# Editing a minibinder against a Nitrobacteraceae DUF4174 domain-containing protein

Target sequence: MRLRLLTTAILLGAIAMPPASSASPLEKYRWKHRLLVVTGPDDASARRQRRFYDAAKAGMTERQIILLEALDDGVSSHQVRAAVGTDGHRFKVYLIGKDGHTAFASQTPISADDLFKRVDAMPMRRDEMLRDRSKER

Starting binder: MERLRRFLEREVRRMSFRQLMGFIRDLVAREDELEAAGGDPDEAAAVELAFEVIREVRSRPKK

Predicted complex (target, then binder):
Amino acid sequence: MRLRLLTTAILLGAIAMPPASSASPLEKYRWKHRLLVVTGPDDASARRQRRFYDAAKAGMTERQIILLEALDDGVSSHQVRAAVGTDGHRFKVYLIGKDGHTAFASQTPISADDLFKRVDAMPMRRDEMLRDRSKER
Amino acid sequence: MERLRRFLEREVRRMSFRQLMGFIRDLVAREDELEAAGGDPDEAAAVELAFEVIREVRSRPKK
């Protein structure tokens, strides 16, 4: 009885919860935007990452990079942290490609030019640059 | 501050992409130094002004 109840509770808990949690808050960006996801406390590292992003905004917009900050204890931030798989205790930044795959993660802020080098090496970004060049002509 | 703003507007507008990226790195590094050392508030204001000028002059992508 107790073993069967424990097994049933685990299965029911998994069924009842995972489908909702697998609907990632990041899915709405898939195939449209790249994501720079910043997690951890709202500290000097988070501010430094925000500065890089905002100061290089033209290059971020060109590459369709959205900054997502999960720095507080709100529901939205919890969902974002769960989607990237972090507890949020320390600074961590993630670059997520348009395919939804995490291409890069770091425990220290990434500069704008280093970020752009990584994005510009992505196959889908290279295709975008080729299309844009032919439109410029 | 108006003389500094006009100077920064001219210089930032003139920068190549590489120069701009280097400038942004330098500004962030300088901001970190000022926070760590409790730096001169006039320097902190100048750094903030530089970020504002970059946003005003260089934030638009070409479409």
């Amino acid at each position: 009885m107790r073993l069967r109840l424990l097994t049933t509770a685990i299965l029911l808990g998994a069924i009842a919860m995972p489908p909702a949690s697998s609907a990632s808050p990041l899915e709405k960006y898939r195939w449209k935007h790249r994501l720079l996801v910043v997690t951890g406390p709202d500290d000097a590292s988070a501010r430094r990452q925000r500065r890089f992003y905002d100061a290089a905004k033209a290059g971020m917009t060109e590459r369709q990079i959205i900054l997502l900050e999960a720095l507080d204890d709100g529901v939205s931030s919890h969902q974002v942290r769960a989607a990237v798989g972090t507890d949020g205790h320390r600074f961590k930044v993630y670059l997520i490609g348009k395919d939804g795959h995490t291409a890069f993660a770091s425990q220290t802020p990434i500069s704008a030019d280093d970020l752009f080098k990584r994005v510009d090496a992505m196959p889908m970004r290279r295709d975008e640059m080729l299309r844009d060049r032919s439109k410029e002509r | 501050m108006e003389r500094l703003r006009r100077f920064l507007e001219r210089e930032v507008r003139r920068m190549s992409f590489r120069q701009l990226m280097g400038f942004i790195r330098d500004l962030v590094a300088r901001e970190d130094e000022l926070e760590a050392a409790g730096g001169d508030p006039d320097e902190a204001a100048a750094v903030e002004l530089a970020f504002e000028v970059i946003r005003e002059v260089r934030s638009r992508p070409k479409k």

All structures and outcomes here were computed from predictions of the binding interface, not measured.

## Helix 2 and the tail loop

Round 1 applied A36R/S59G to the starting binder, the first reference. A36 on helix 2 had no stable partner, while S59 in the tail loop shared a backbone hydrogen bond with target A58. The pair was predicted to leave the binder binding more tightly and became the reference. R36 found no lasting contact, and G59 only grazed target K57 and A58, so the contacts did not explain the gain.

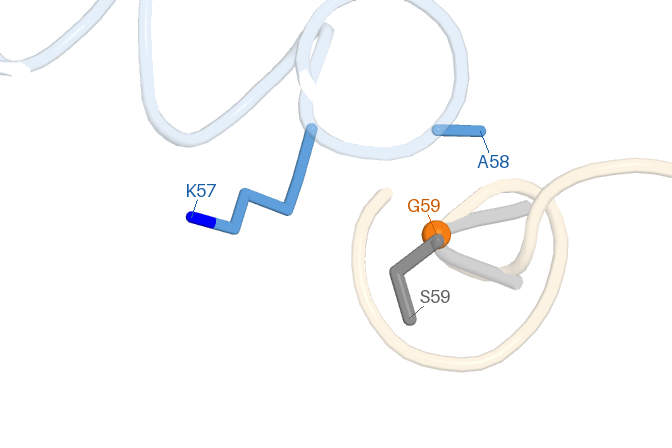
S59G beside target K57 and A58, with the old side chain gray, the new residue orange and target residues blue. Dashes in these pictures mark polar contacts in a single prediction; a bond that most other predictions lack is treated as absent in the text.

Round 2 made E31S/E35W on helix 2, where E31 formed a salt bridge with target R51 and E35 with target R47. This was likely a large setback, and the reference stayed. The variant could not be placed reliably on the target. Losing the negative charges opposite those arginines was a plausible cause, though neither edit was isolated.

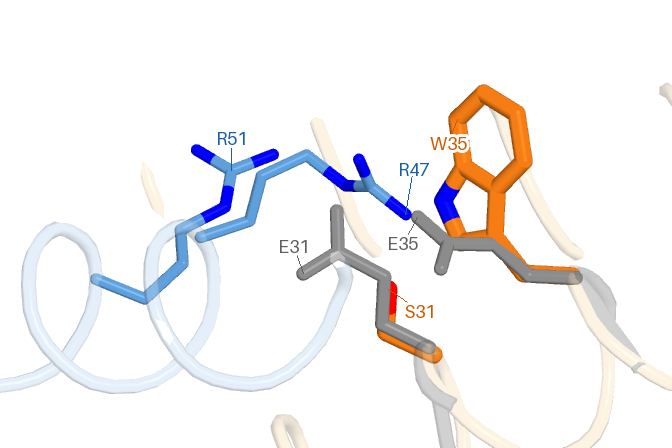
E31S/E35W overlaid on the reference pose, with target R47 and R51.

Round 3 tried R25V/R60G. R25 on helix 2 lay against target S111 and paired with target D113, while R60 in the tail brushed target A58. Under these edits, predicted affinity fell sharply, and they were dropped. V25 rested against target F52, and G60 still brushed target A58. The new hydrophobic contact probably could not replace the salt bridge, although the glycine may also have mattered.

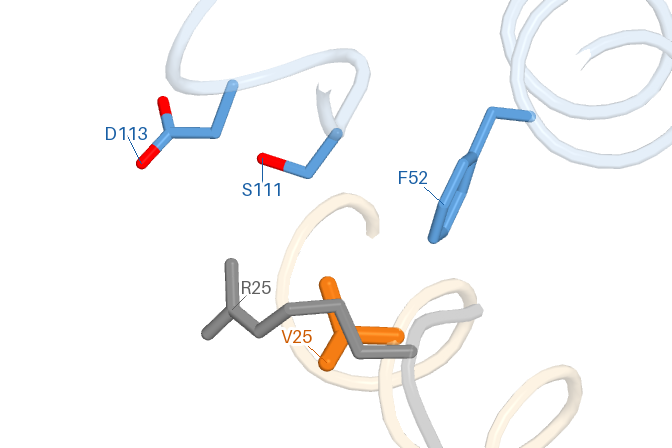
R25V with target F52, S111 and D113.

Round 4 combined A37Q/G59P. A37 on helix 2 had no regular contact, and G59 skimmed target K57 and A58. Modelled binding moved far below the reference, which was retained. No dependable pose emerged. Proline may have restricted the tail's backbone unfavorably, but such faint contacts offered little explanation.

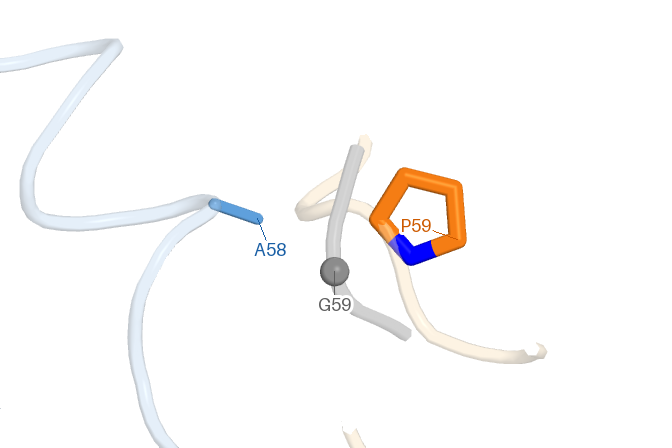
G59P overlaid on the reference pose, with target A58.

Round 5 introduced R25L/V28F on helix 2. R25 engaged target S111 and D113, and V28 nestled against target R48 and F52. The edits were predicted to leave the binder binding less tightly and were not kept. L25 hardly reached target F52, while F28 pressed against target R48, R51 and F52 and made a backbone hydrogen bond with that R48.

The pose shifted: binder F17 gained target A56, A112 and D113, but binder I24 left target A55, binder D32 stopped packing against target R48, and binder E35 lost its bridge to target R47. The bulkier ring and the missing charge may together have displaced the helix.

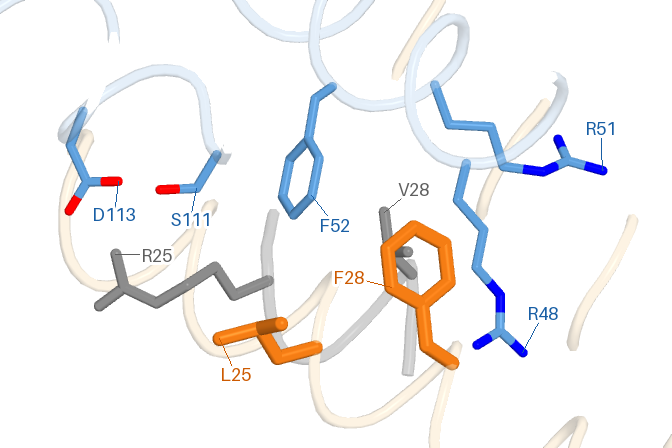
R25L/V28F with target R48, R51, F52, S111 and D113.

Round 6 made K62R near the end of the tail, where K62 had no persistent contact. It was likely a wash, and the reference was unchanged. R62 found no partner either, consistent with an exchange of positive side chains outside the interface.

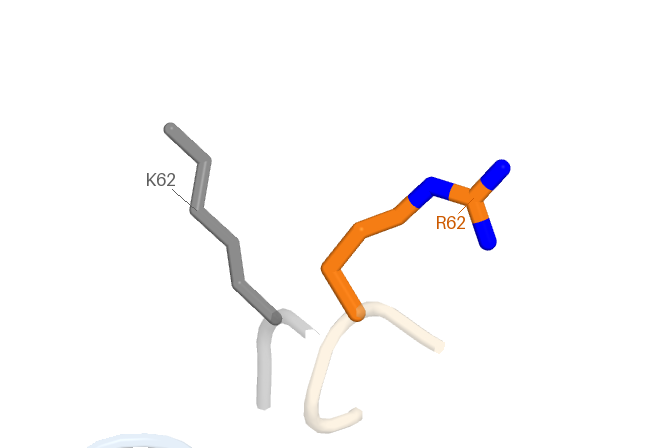
K62R, with no target residue near enough to draw.

## Helices 2 and 3 around target R51 and A55

Round 7 tested M21Y/F51W. M21 on helix 2 touched target A112 and D113, and F51 on helix 3 lay against target R51 and A55. Under this pair, computed affinity dropped steeply, and it was discarded. The complex had no trustworthy arrangement. Both replacements were larger, so crowding at either site was a possible reason.

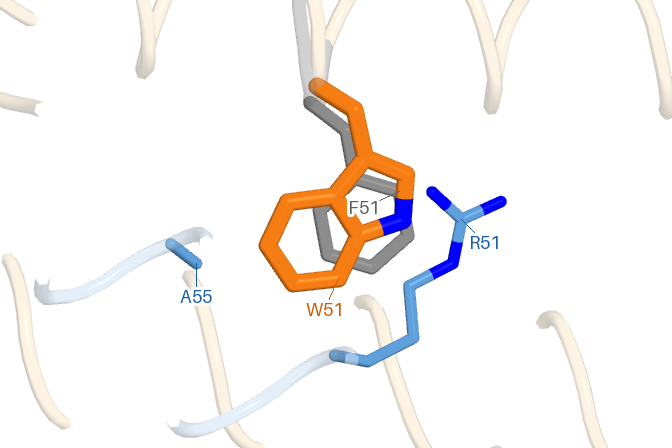
F51W overlaid on the reference pose, with target R51 and A55.

Round 8 made E31H/R60G, replacing the glutamate paired with target R51 and the tail arginine that grazed target A58. Per the model, binding moved sharply downward from the reference, which stood. The variant's placement was uncertain. Histidine is mostly neutral and would probably lose the salt bridge, but R60G had also been part of round 3 and could not be cleared.

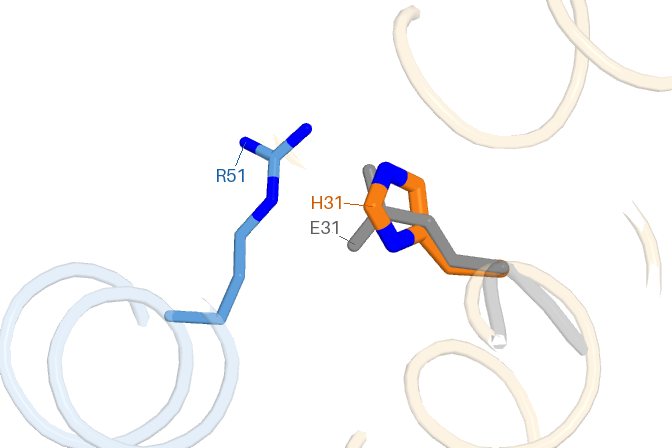
E31H overlaid on the reference pose, with target R51.

Round 9 tried E2R/R55V. Neither E2 on helix 1 nor R55 on helix 3 held a consistent target contact. The pair was likely an improvement and became the reference. R2 stayed clear of the target, and V55 lightly touched target D54 and A55. A small nonpolar side chain may have suited the edge of that patch, but the contact was faint and neither edit could be credited alone.

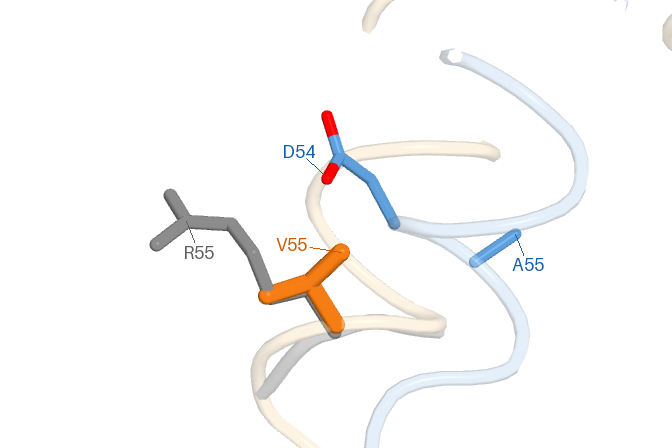
R55V with target D54 and A55.

Round 10 introduced I24M/E31W on helix 2, where I24 sat against target F52 and A55 and E31 bridged to target R51. The prediction had the binder binding far less tightly, so the edits were dropped. No reliable pose was found. As in rounds 2 and 8, losing the charge of E31 was a likely contributor, and flexible methionine may also have fitted less well than branched isoleucine.

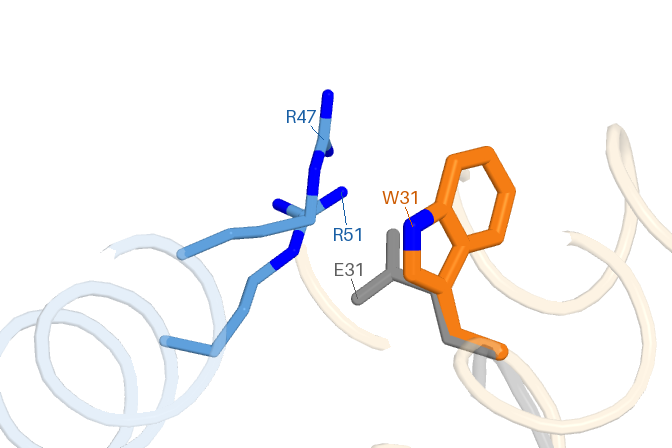
E31W overlaid on the reference pose, with target R47 and R51.

## The charged contacts and their hydrophobic neighbors

Round 11 made V28M/E35D on helix 2. V28 touched target R48 and F52, and E35 paired with target R47. This was likely a major setback and was not carried forward. M28 kept valine's partners and added target R51, while D35 still bridged to target R47.

Elsewhere, binder F17 gained target A112 and D113, and binder M21 gained target F52. However, packing was lost between binder R25 and target S111, and between binder F51 and target A55. The longer methionine or shorter aspartate may have strained the fit. As in round 5, new contacts around a larger residue 28 did not bring a better design.

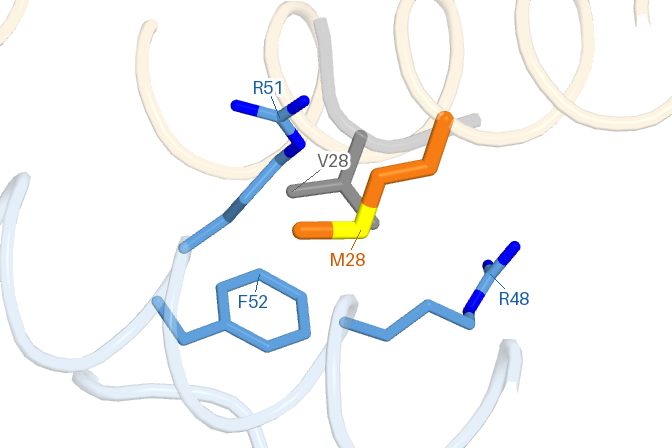
V28M with target R48, R51 and F52.

Round 12 tested R25E/E31M. In this reference, R25 leaned on and hydrogen-bonded to target S111 and bridged to target D113 and D114, while E31 paired with target R51. Under these edits, expected affinity fell heavily, and they were rejected. E25 still touched target S111 but put a negative charge near target D113, and M31 merely rested against target R51. Repulsion and lost salt bridges probably outweighed the new contact of binder I24 with target A56 and the new bridge from binder E35 to target R51.

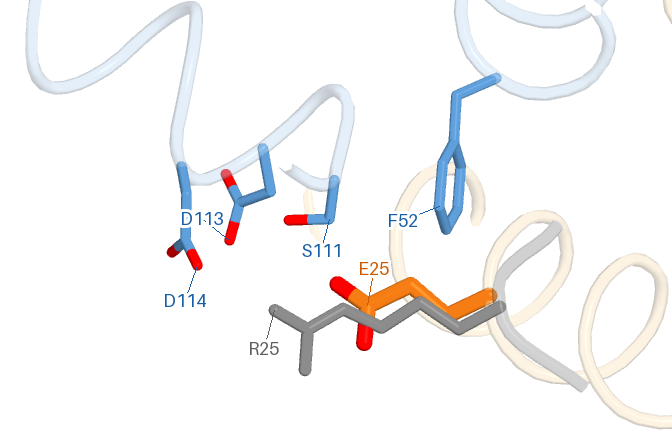
R25E with target F52, S111, D113 and D114.

Round 13 combined E35M/R58K. E35 bridged to target R47, and binder R58 on helix 3 just reached target A58. Modelled binding moved far downward, leaving the reference in place. The variant had no convincing docked position. Since lysine preserved the charge at 58, losing the acid at 35 seemed the likelier cause.

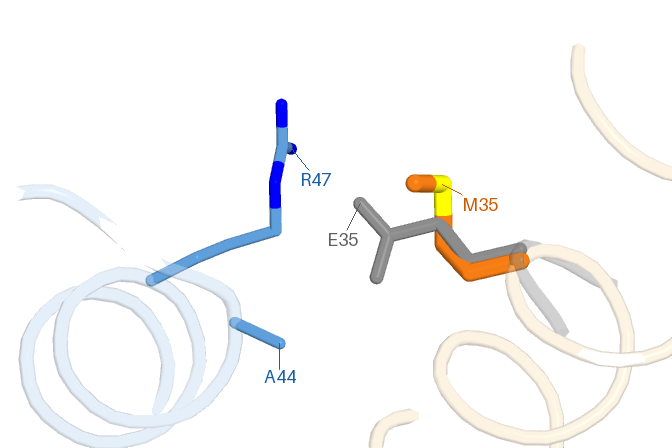
E35M overlaid on the reference pose, with target A44 and R47.

Round 14 tried F17K/E31M on helix 2, where F17 lay against target F116 and E31 paired with target R51. The pair was predicted to leave binding much weaker and was set aside. The binder's position could not be settled. Trading an aromatic contact for a charged lysine may have compounded the loss of the salt bridge.

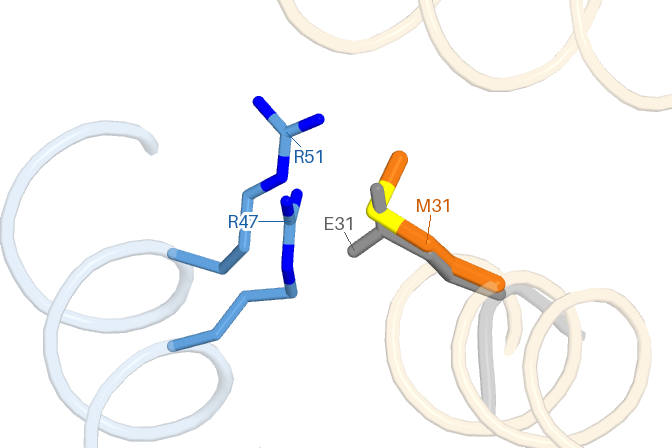
E31M overlaid on the reference pose, with target R47 and R51.

Round 15 made F51N/R58A on helix 3. Binder F51 covered target R51 and A55, and binder R58 grazed target A58. This was likely a severe setback, and the reference held. No credible pose resulted. Small, polar asparagine probably could not supply the ring's broad nonpolar surface. Together with round 7, this hinted that phenylalanine suited the site in both size and chemistry, though each round included another edit.

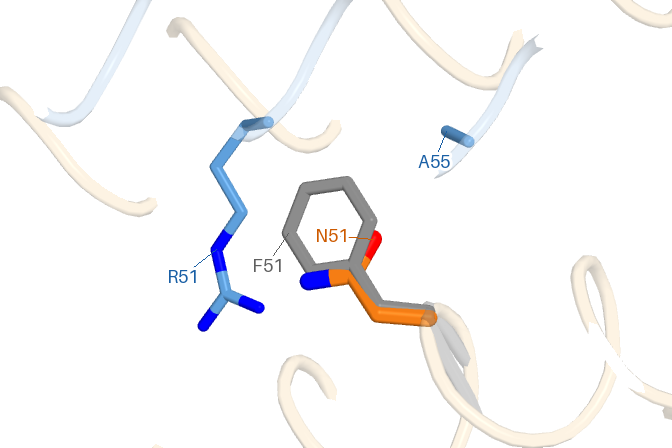
F51N overlaid on the reference pose, with target R51 and A55.

Round 16 tested D32A on helix 2, where D32 both touched target R48 and formed a salt bridge with it. Under D32A, predicted affinity went up, and the variant became the reference. A32 stayed against target R48 without the charge pairing. Alanine favors helices and is cheaper to remove from water than aspartate, which may have more than repaid the lost bridge.

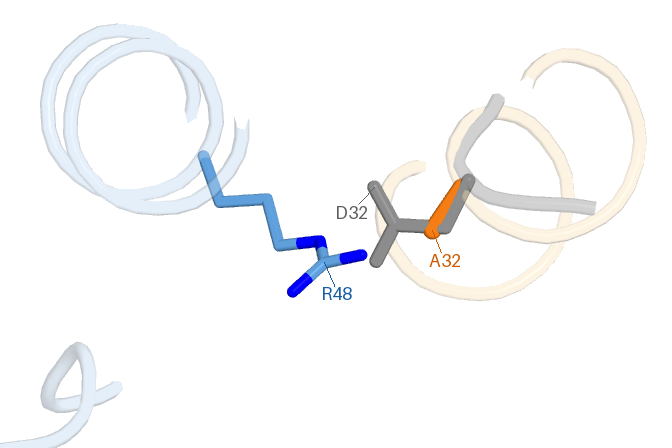
D32A with target R48.

## The edges of the interface

Round 17 introduced A37Q/R60K. A37 on helix 2 had no stable partner, and R60 in the tail skimmed target A58. Per the model, binding moved neither appreciably up nor down, so the reference was kept. Q37 made no lasting contact, and K60 grazed target A58 as arginine had. This apparent tolerance of A37Q pointed to G59P as the likelier problem in round 4.

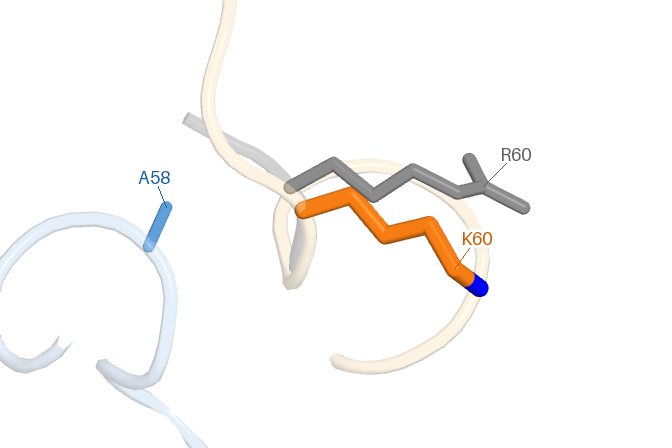
R60K with target A58.

## The whole interface

The best design came from round 16 and carried E2R/D32A/A36R/R55V/S59G. It was predicted to bind far better than the start, with a confidently modelled interface.

Final binder: MRRLRRFLEREVRRMSFRQLMGFIRDLVAREAELERAGGDPDEAAAVELAFEVIVEVRGRPKK

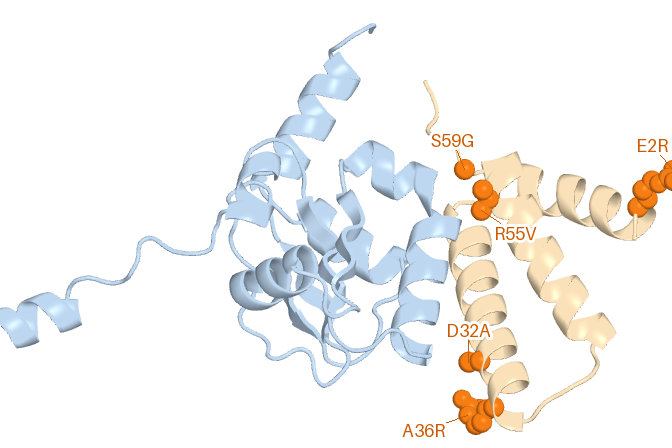
The final complex, with the target pale blue, the binder pale orange and side chains that differ from the start as orange spheres.

The predictions favored a hydrophobic center flanked by matched charges. In the center, binder I24 and V28 met target F52, and binder I24, F51 and I54 met target A55. Nearby, binder F17 lay against target F116, and binder M21 against target A112 and D113. Among the charges, the predictions favored arginine at binder 25 facing target S111, D113 and D114, and glutamates at binder 31 and 35 facing target R51 and R47, respectively. Binder E48 also bridged to target R51 but was never edited.

Not every charge pair was needed: alanine was favored over aspartate at binder 32, and the best design tolerated binder R36 near the like-charged target R48. The other gains came from positions at or beyond the rim. The predictions disfavored variants that removed the charge at binder 25, 31 or 35, shortened the acid at 35, enlarged 21 or 28, replaced F17, I24 or F51, or put proline at 59. All of those edits came in pairs, so the case against each one alone remained an inference.